Methionine stands out at this site on the PTS EIIA type-2 domain-containing protein from Coriobacteriales: it recurs in the loops and on a helix, among leucines, histidines and charged residues.

The target sequence: MSDFVQASHVFLDNPAKNVDEALEFLSRKAVELGVADDERAVLDAFKAREAEGTTGMMSGFAIPHAKSAAVKEATVMVVKFAGDVEWESMDDKPIVVAIALLVPGAEAGTTHLQLLSKVAVMLMDEGFRNDVLGATDEASIAERINSKLD

The starting minibinder, 79 residues long: SLEKILAERRMKLMLQFLVYDSMYDYTEDEKIKALVEKYKKLFYKANKKKNLDAMEAIIKQAIKETKPSPEQVALIDAV

Co-folded model of the target and the binder:
Amino acid sequence: MSDFVQASHVFLDNPAKNVDEALEFLSRKAVELGVADDERAVLDAFKAREAEGTTGMMSGFAIPHAKSAAVKEATVMVVKFAGDVEWESMDDKPIVVAIALLVPGAEAGTTHLQLLSKVAVMLMDEGFRNDVLGATDEASIAERINSKLD
Amino acid sequence: SLEKILAERRMKLMLQFLVYDSMYDYTEDEKIKALVEKYKKLFYKANKKKNLDAMEAIIKQAIKETKPSPEQVALIDAV
Repeated sequence: MSDFVQASHVFLDNPAKNVDEALEFLSRKAVELGVADDERAVLDAFKAREAEGTTGMMSGFAIPHAKSAAVKEATVMVVKFAGDVEWESMDDKPIVVAIALLVPGAEAGTTHLQLLSKVAVMLMDEGFRNDVLGATDEASIAERINSKLD
Repeated sequence: SLEKILAERRMKLMLQFLVYDSMYDYTEDEKIKALVEKYKKLFYKANKKKNLDAMEAIIKQAIKETKPSPEQVALIDAV
């Protein structure tokens, strides 16, 4: 049974104002949760990916991701922000939710791409987007993501 | 509505390109890196103009030139 996303990996009302603050928060929490062992390495990986082209998508969602040797296991983290975040997006709308992917640097094959593709598929579901945007508790968001990952 | 259909198509193309681009995030092959960078610039330019047909053609051409595996192509197509 997949419980890939736990309620402890979901953070509501985050005060970040821009992409850098969002990525700094995610990197710090990755270490606090024990899914990574080097905050700076995780942050650098997030920033390196962002520099290749924004991970801000559409409809208020971003999918930041980091591949780093500091990451112990593939992990999804979710942040809902307290306000609009200055994060370049493809539809020029502000980002209000980040679904972050962390993957080990030594991971072989296409496992992280499979996870990214599944997140993309769930974001194509308007009902899923509306449920996440309207959710007021961490467990309900975790459950909705896990149901789509299986 | 037509507007909703076009927005959904644009979102699909944006997410498909995200999956494509992520296949090469850490490539060490300089020829592949240059091709992906070329198509990334073309795609974002087409997206700025909301030219959905061009966005789709760019994804198809990028796949033809960088030749991801059939399994990787399936991940794009799933979106």

All structures and effects here come from computation, not experiment. Each variant makes swaps in the binder and is compared with the parent sequence, meaning the best design so far.

Q: Suppose Glu8 to Asp and Asp21 to Leu were present. Would the design become a poorer binder?

A: No, it is predicted to be a better one. In helix 1, binder Glu8 pairs with target Arg129 but lies near Glu126, while binder Asp21 pairs with target Arg49 but lies near Glu52. Asp8 only grazes the target and Leu21 makes no lasting contact, so relief from repulsion may outweigh the lost salt bridges. Both swaps enter the parent sequence.

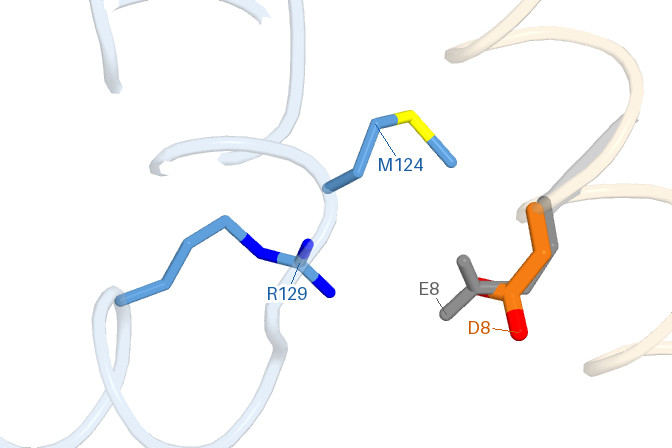
Glu8 to Asp, with the old side chain gray, the new one orange, and target Met124 and Arg129 blue. Here and below, any dashes link polar atoms that lie close in one sampled model; some don't hold up in repeat predictions, and the text doesn't count them.

Q: How is the thermodynamic favourability of binding affected by Tyr26 to Asp and Ser69 to Lys?

A: It is essentially unaffected in the model. Binder loop position 26 trades packing against target Lys67 for a salt bridge with it, perhaps an even exchange. Neither residue at loop position 69 engages the target steadily. The parent sequence stays.

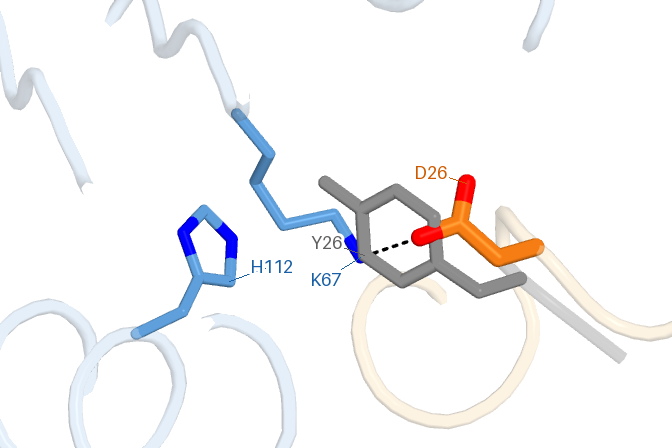
Tyr26 to Asp, with target Lys67 and His112.

Q: Tell me whether Lys12 to Phe and Leu15 to Phe affect binding.

A: They seem to: predicted binding weakens greatly. In helix 1, Phe12 still rests on target Met124, while Phe15 keeps leucine's partners and adds target Ile63. Binder Leu18 loses that same Ile63, and binder Arg10 leaves target Met58, suggesting that the rings crowd their neighbours.

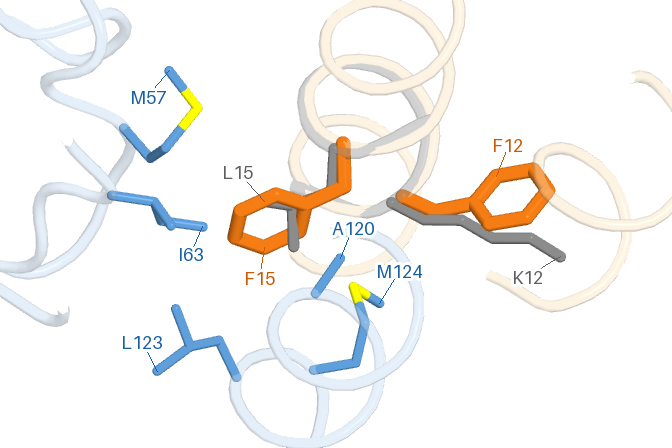
Leu15 to Phe and Lys12 to Phe, with target Met57, Ile63, Ala120, Leu123 and Met124.

Q: Suppose the binder carried Met11 to Leu and Ser22 to Asp. Would it bind less well?

A: No, it is expected to bind about as well as before. In helix 1, Leu11 keeps target Met58 and Met124 but loses Arg129. Asp22 retains serine's hydrogen bond to target His65, adding another to His112 and a salt bridge to Arg49. Gains and losses may cancel, and neither swap is kept.

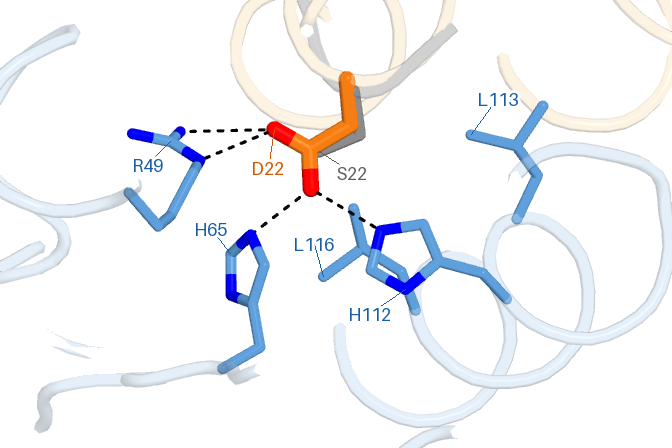
Ser22 to Asp, with target Arg49, His65, His112 and Leu116.

Q: How does the favourability of binding respond to Leu15 to Ser and Val19 to Ser?

A: It goes down sharply in the prediction. On helix 1, Leu15 covers target Met57, Ala120, Leu123 and Met124, and Val19 meets target Leu116 and Ser117. The small, polar serines hardly reach this surface, probably leaving hydrophobic groups uncovered.

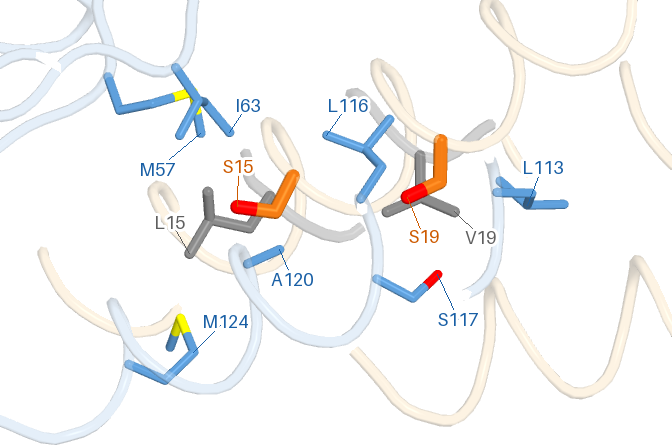
Leu15 to Ser and Val19 to Ser, with target Met57, Leu116, Ser117, Ala120 and Met124.

Q: Tell me whether Met14 to Ile and Met23 to Ile change how the binder binds.

A: They seem to: modelled binding improves. In helix 1, Ile14 keeps target Met58 and Met90 but gives up Met57, and Ile23 meets target Leu113 as methionine does. The contacts do not explain the gain, though a less flexible side chain may cost less to hold in place. Both swaps join the parent sequence.

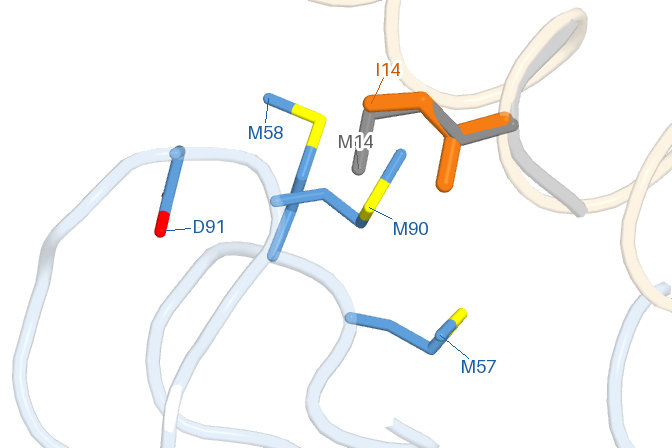
Met14 to Ile, with target Met57, Met58 and Met90.

Q: Suppose Leu15 to Ile and Asp25 to Tyr were present. Would this be a poorer binder?

A: Yes, a poorer one by prediction. Ile15, which branches nearer the backbone than leucine, no longer reaches target Met124. In the binder's loop, Tyr25 replaces a salt bridge to target Arg49 with packing, and hydrogen-bonds to the backbone of target Ala45 and His65. Either loss could be responsible.

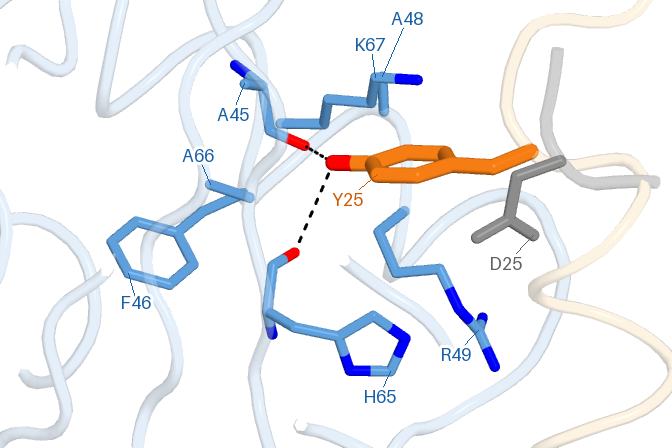
Asp25 to Tyr, with target Ala45, Ala48, Arg49 and His65.

Q: What do Ser22 to Asp and Asp25 to Glu do to the favourability of binding?

A: As computed, they leave it about the same. Asp22 keeps serine's hydrogen bond to target His112, adds one to His65 and takes over the salt bridge to Arg49. The longer binder Glu25 pairs with target Lys67 instead. The cost of stripping water from these charges may offset the new bonds, and the parent sequence stands.

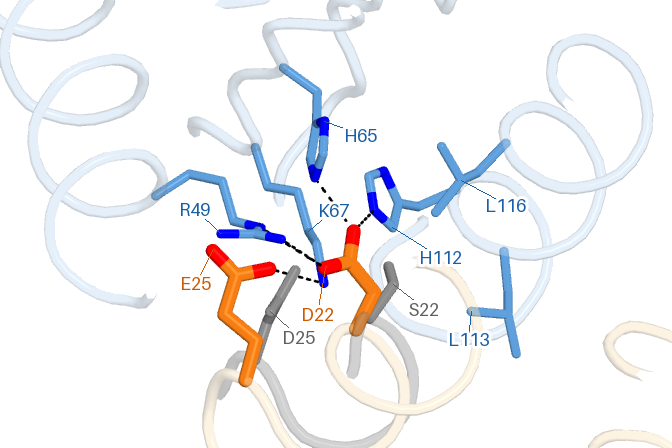
Ser22 to Asp and Asp25 to Glu, with target Arg49, His65, Lys67 and His112.

Q: Tell me whether Val19 to Tyr and Ser22 to Ile matter for binding.

A: They seem to: predicted binding becomes much weaker. Position 19 shifts from target Leu113 to Leu116, and Ile22 cannot make serine's hydrogen bond to target His112. On binder helix 4, Gln72 and Leu75 also lose contacts, so the added bulk may disturb how that helix sits.

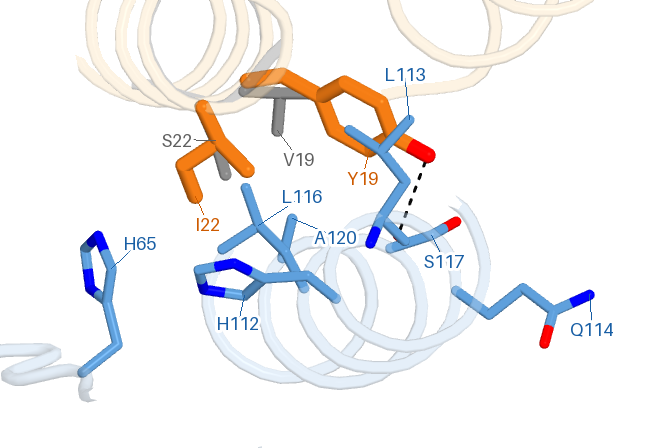
Val19 to Tyr and Ser22 to Ile, with target His112, Leu113, Leu116 and Ser117.

Q: Suppose the swaps were Ile14 to Trp and Val19 to Leu. Would binding suffer?

A: Yes, the model gives a poorer binder. Trp14 reaches target Thr54, Gly56, Met57 and Ser89 but leaves Met58, while Leu19 adds target Leu116. Binder Arg10 also loses target Met58, and binder Asp25 loses its salt bridge. The larger side chains may win their contacts by displacing better ones.

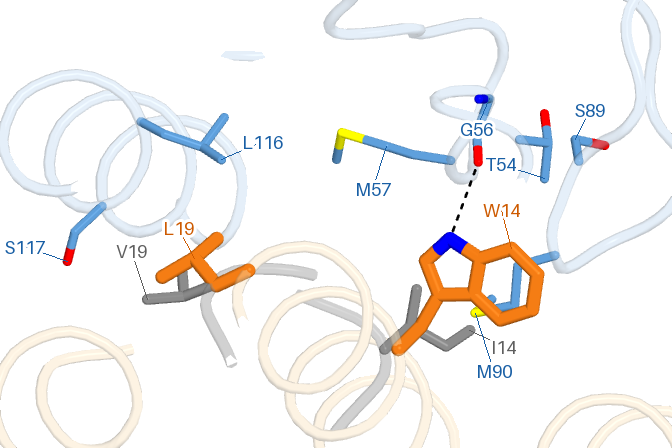
Ile14 to Trp and Val19 to Leu, with target Thr54, Met57, Met90, Leu116 and Ser117.

Q: How is the favourability of binding affected by Ala7 to Gly and Lys12 to Phe?

A: It is predicted to go down. Before and after, position 7 just brushes target Met58 and position 12 lies against target Met124, so the contacts offer no explanation. Glycine may loosen helix 1, or lysine may suit position 12 better than a ring does.

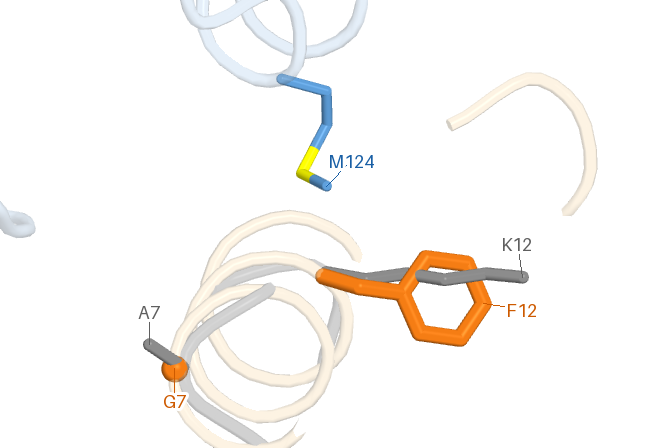
Lys12 to Phe and Ala7 to Gly, with target Met124.

Q: Tell me whether Arg10 to Tyr and Val79 to Trp affect binding.

A: They seem to: computed binding weakens markedly. Tyr10 in helix 1 preserves arginine's contacts with target Met58 and the Met90 backbone, but lacks its charge. At the binder's end, Trp79 keeps target Ala120 and trades Met124 for Ser117 and Val121, while binder Val19 loses target Ser117. Crowding or the missing charge could be the cause.

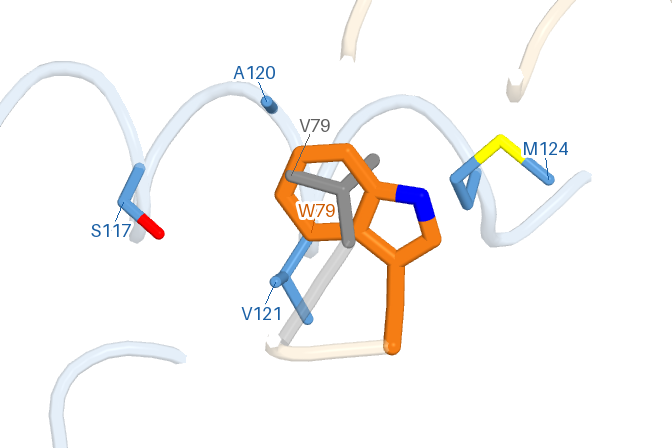
Val79 to Trp, with target Ser117, Ala120, Val121 and Met124.

Q: Suppose Leu15 to Ser and Lys40 to Arg were present. Would the binder be poorer for it?

A: Yes, it is expected to be. Ser15 only skims target Met57, Ala120 and Met124, which leucine packs against. In helix 2, Arg40 keeps lysine's hydrogen bond to the backbone of target Glu52 but loses the salt bridge. Thinner hydrophobic packing and the lost charge pair may both contribute.

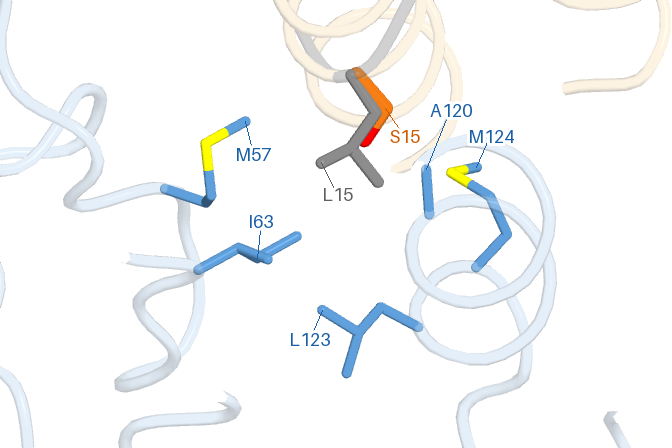
Leu15 to Ser, with target Met57, Ala120 and Met124.

Q: How do Ile14 to Leu and Glu37 to Asp affect the favourability of binding?

A: It is about unchanged in the model. Leu14 meets target Met58 and Met90 as isoleucine does. In helix 2, the shorter Asp37 withdraws from the like charge of target Glu52, but binder Phe43 and Asn47 stop packing against target Met90. These effects may balance, and the parent sequence is retained.

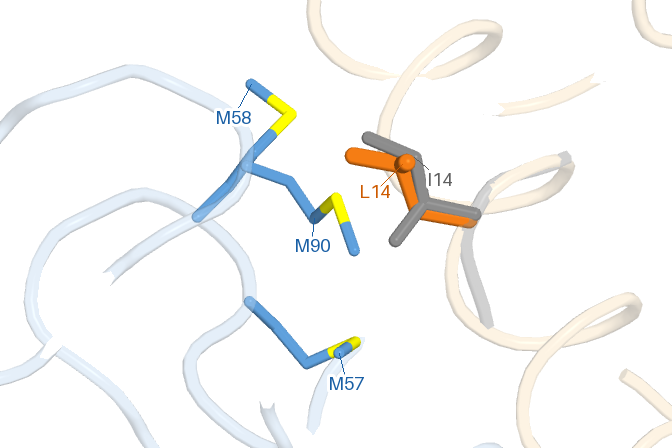
Ile14 to Leu, with target Met57, Met58 and Met90.

Q: Tell me whether Leu18 to Gly and Asn47 to Gln alter binding.

A: They seem to: predicted binding falls steeply. Leu18 lies against target Met57, Ile63 and Leu116, whereas glycine probably leaves a gap and makes helix 1 more flexible. In helix 2, the longer Gln47 still touches target Met90 but lacks asparagine's hydrogen bond to its backbone.

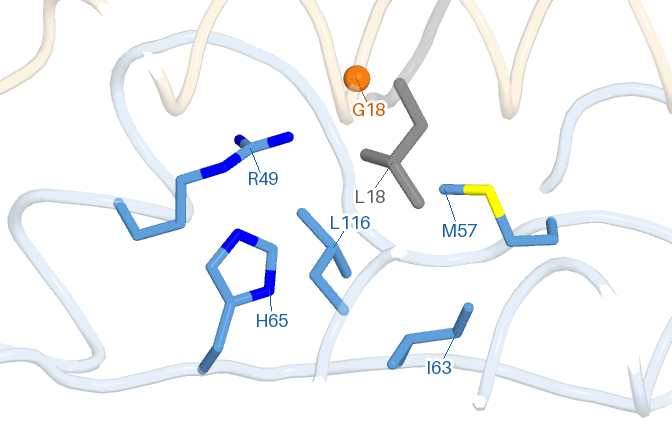
Leu18 to Gly, with target Met57, Ile63 and Leu116.

Q: Suppose the binder had Phe43 to Met and Asn47 to Asp. Would it become a poorer binder?

A: Yes, a far poorer one in the prediction. In helix 2, Met43 meets target Met90 as phenylalanine does, but Asp47 loses both the packing and the backbone hydrogen bond there. A plausible reason is that charged aspartate cannot donate a hydrogen bond as asparagine can. Binder Asp25 also parts from target Arg49.

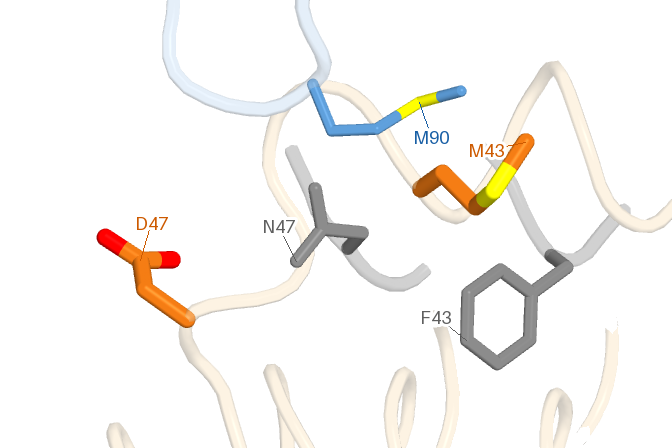
Phe43 to Met and Asn47 to Asp beside target Met90, with the old binder laid onto the new pose.

The best design overall carries Glu8 to Asp, Met14 to Ile, Asp21 to Leu and Met23 to Ile. It is predicted to bind better than the starting design, and its interface is modelled with confidence.

Its sequence: SLEKILADRRMKLILQFLVYLSIYDYTEDEKIKALVEKYKKLFYKANKKKNLDAMEAIIKQAIKETKPSPEQVALIDAV

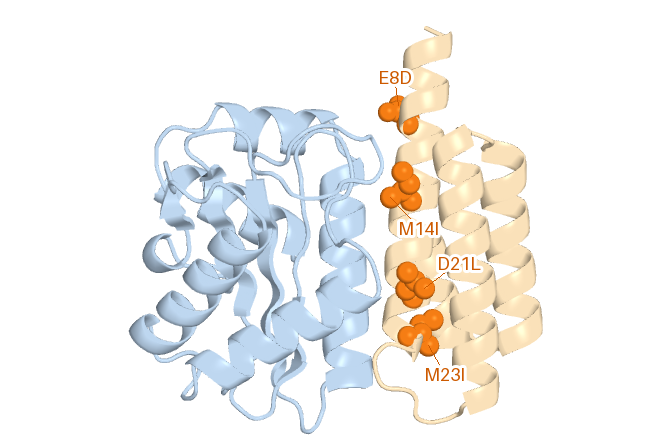
The whole final complex, with the target pale blue, the binder pale orange, and side chains that differ from the start as orange spheres.

Because the swaps come in pairs, preferences at single positions are inferences. The predictions favour a helix 1 face of medium-sized hydrophobic side chains: isoleucine or leucine at 14 against target Met58 and Met90, leucine at 15 against target Met57, Ala120 and Met124, leucine at 18 against target Ile63 and Leu116, and Val19 and Ile23 against target Leu113.

Around that face, they favour binder Asn47 bonding to the backbone of target Met90, serine or aspartate at 22 by the target's histidines, and an acidic residue paired with target Arg49. They disfavour acids at 8 and 21 that sit close to target glutamates, though further polar contacts bring no clear gain. Above all, they argue against shrinking binder positions 15, 18 and 19, and against aromatic rings at 12, 14, 15, 19 or 79.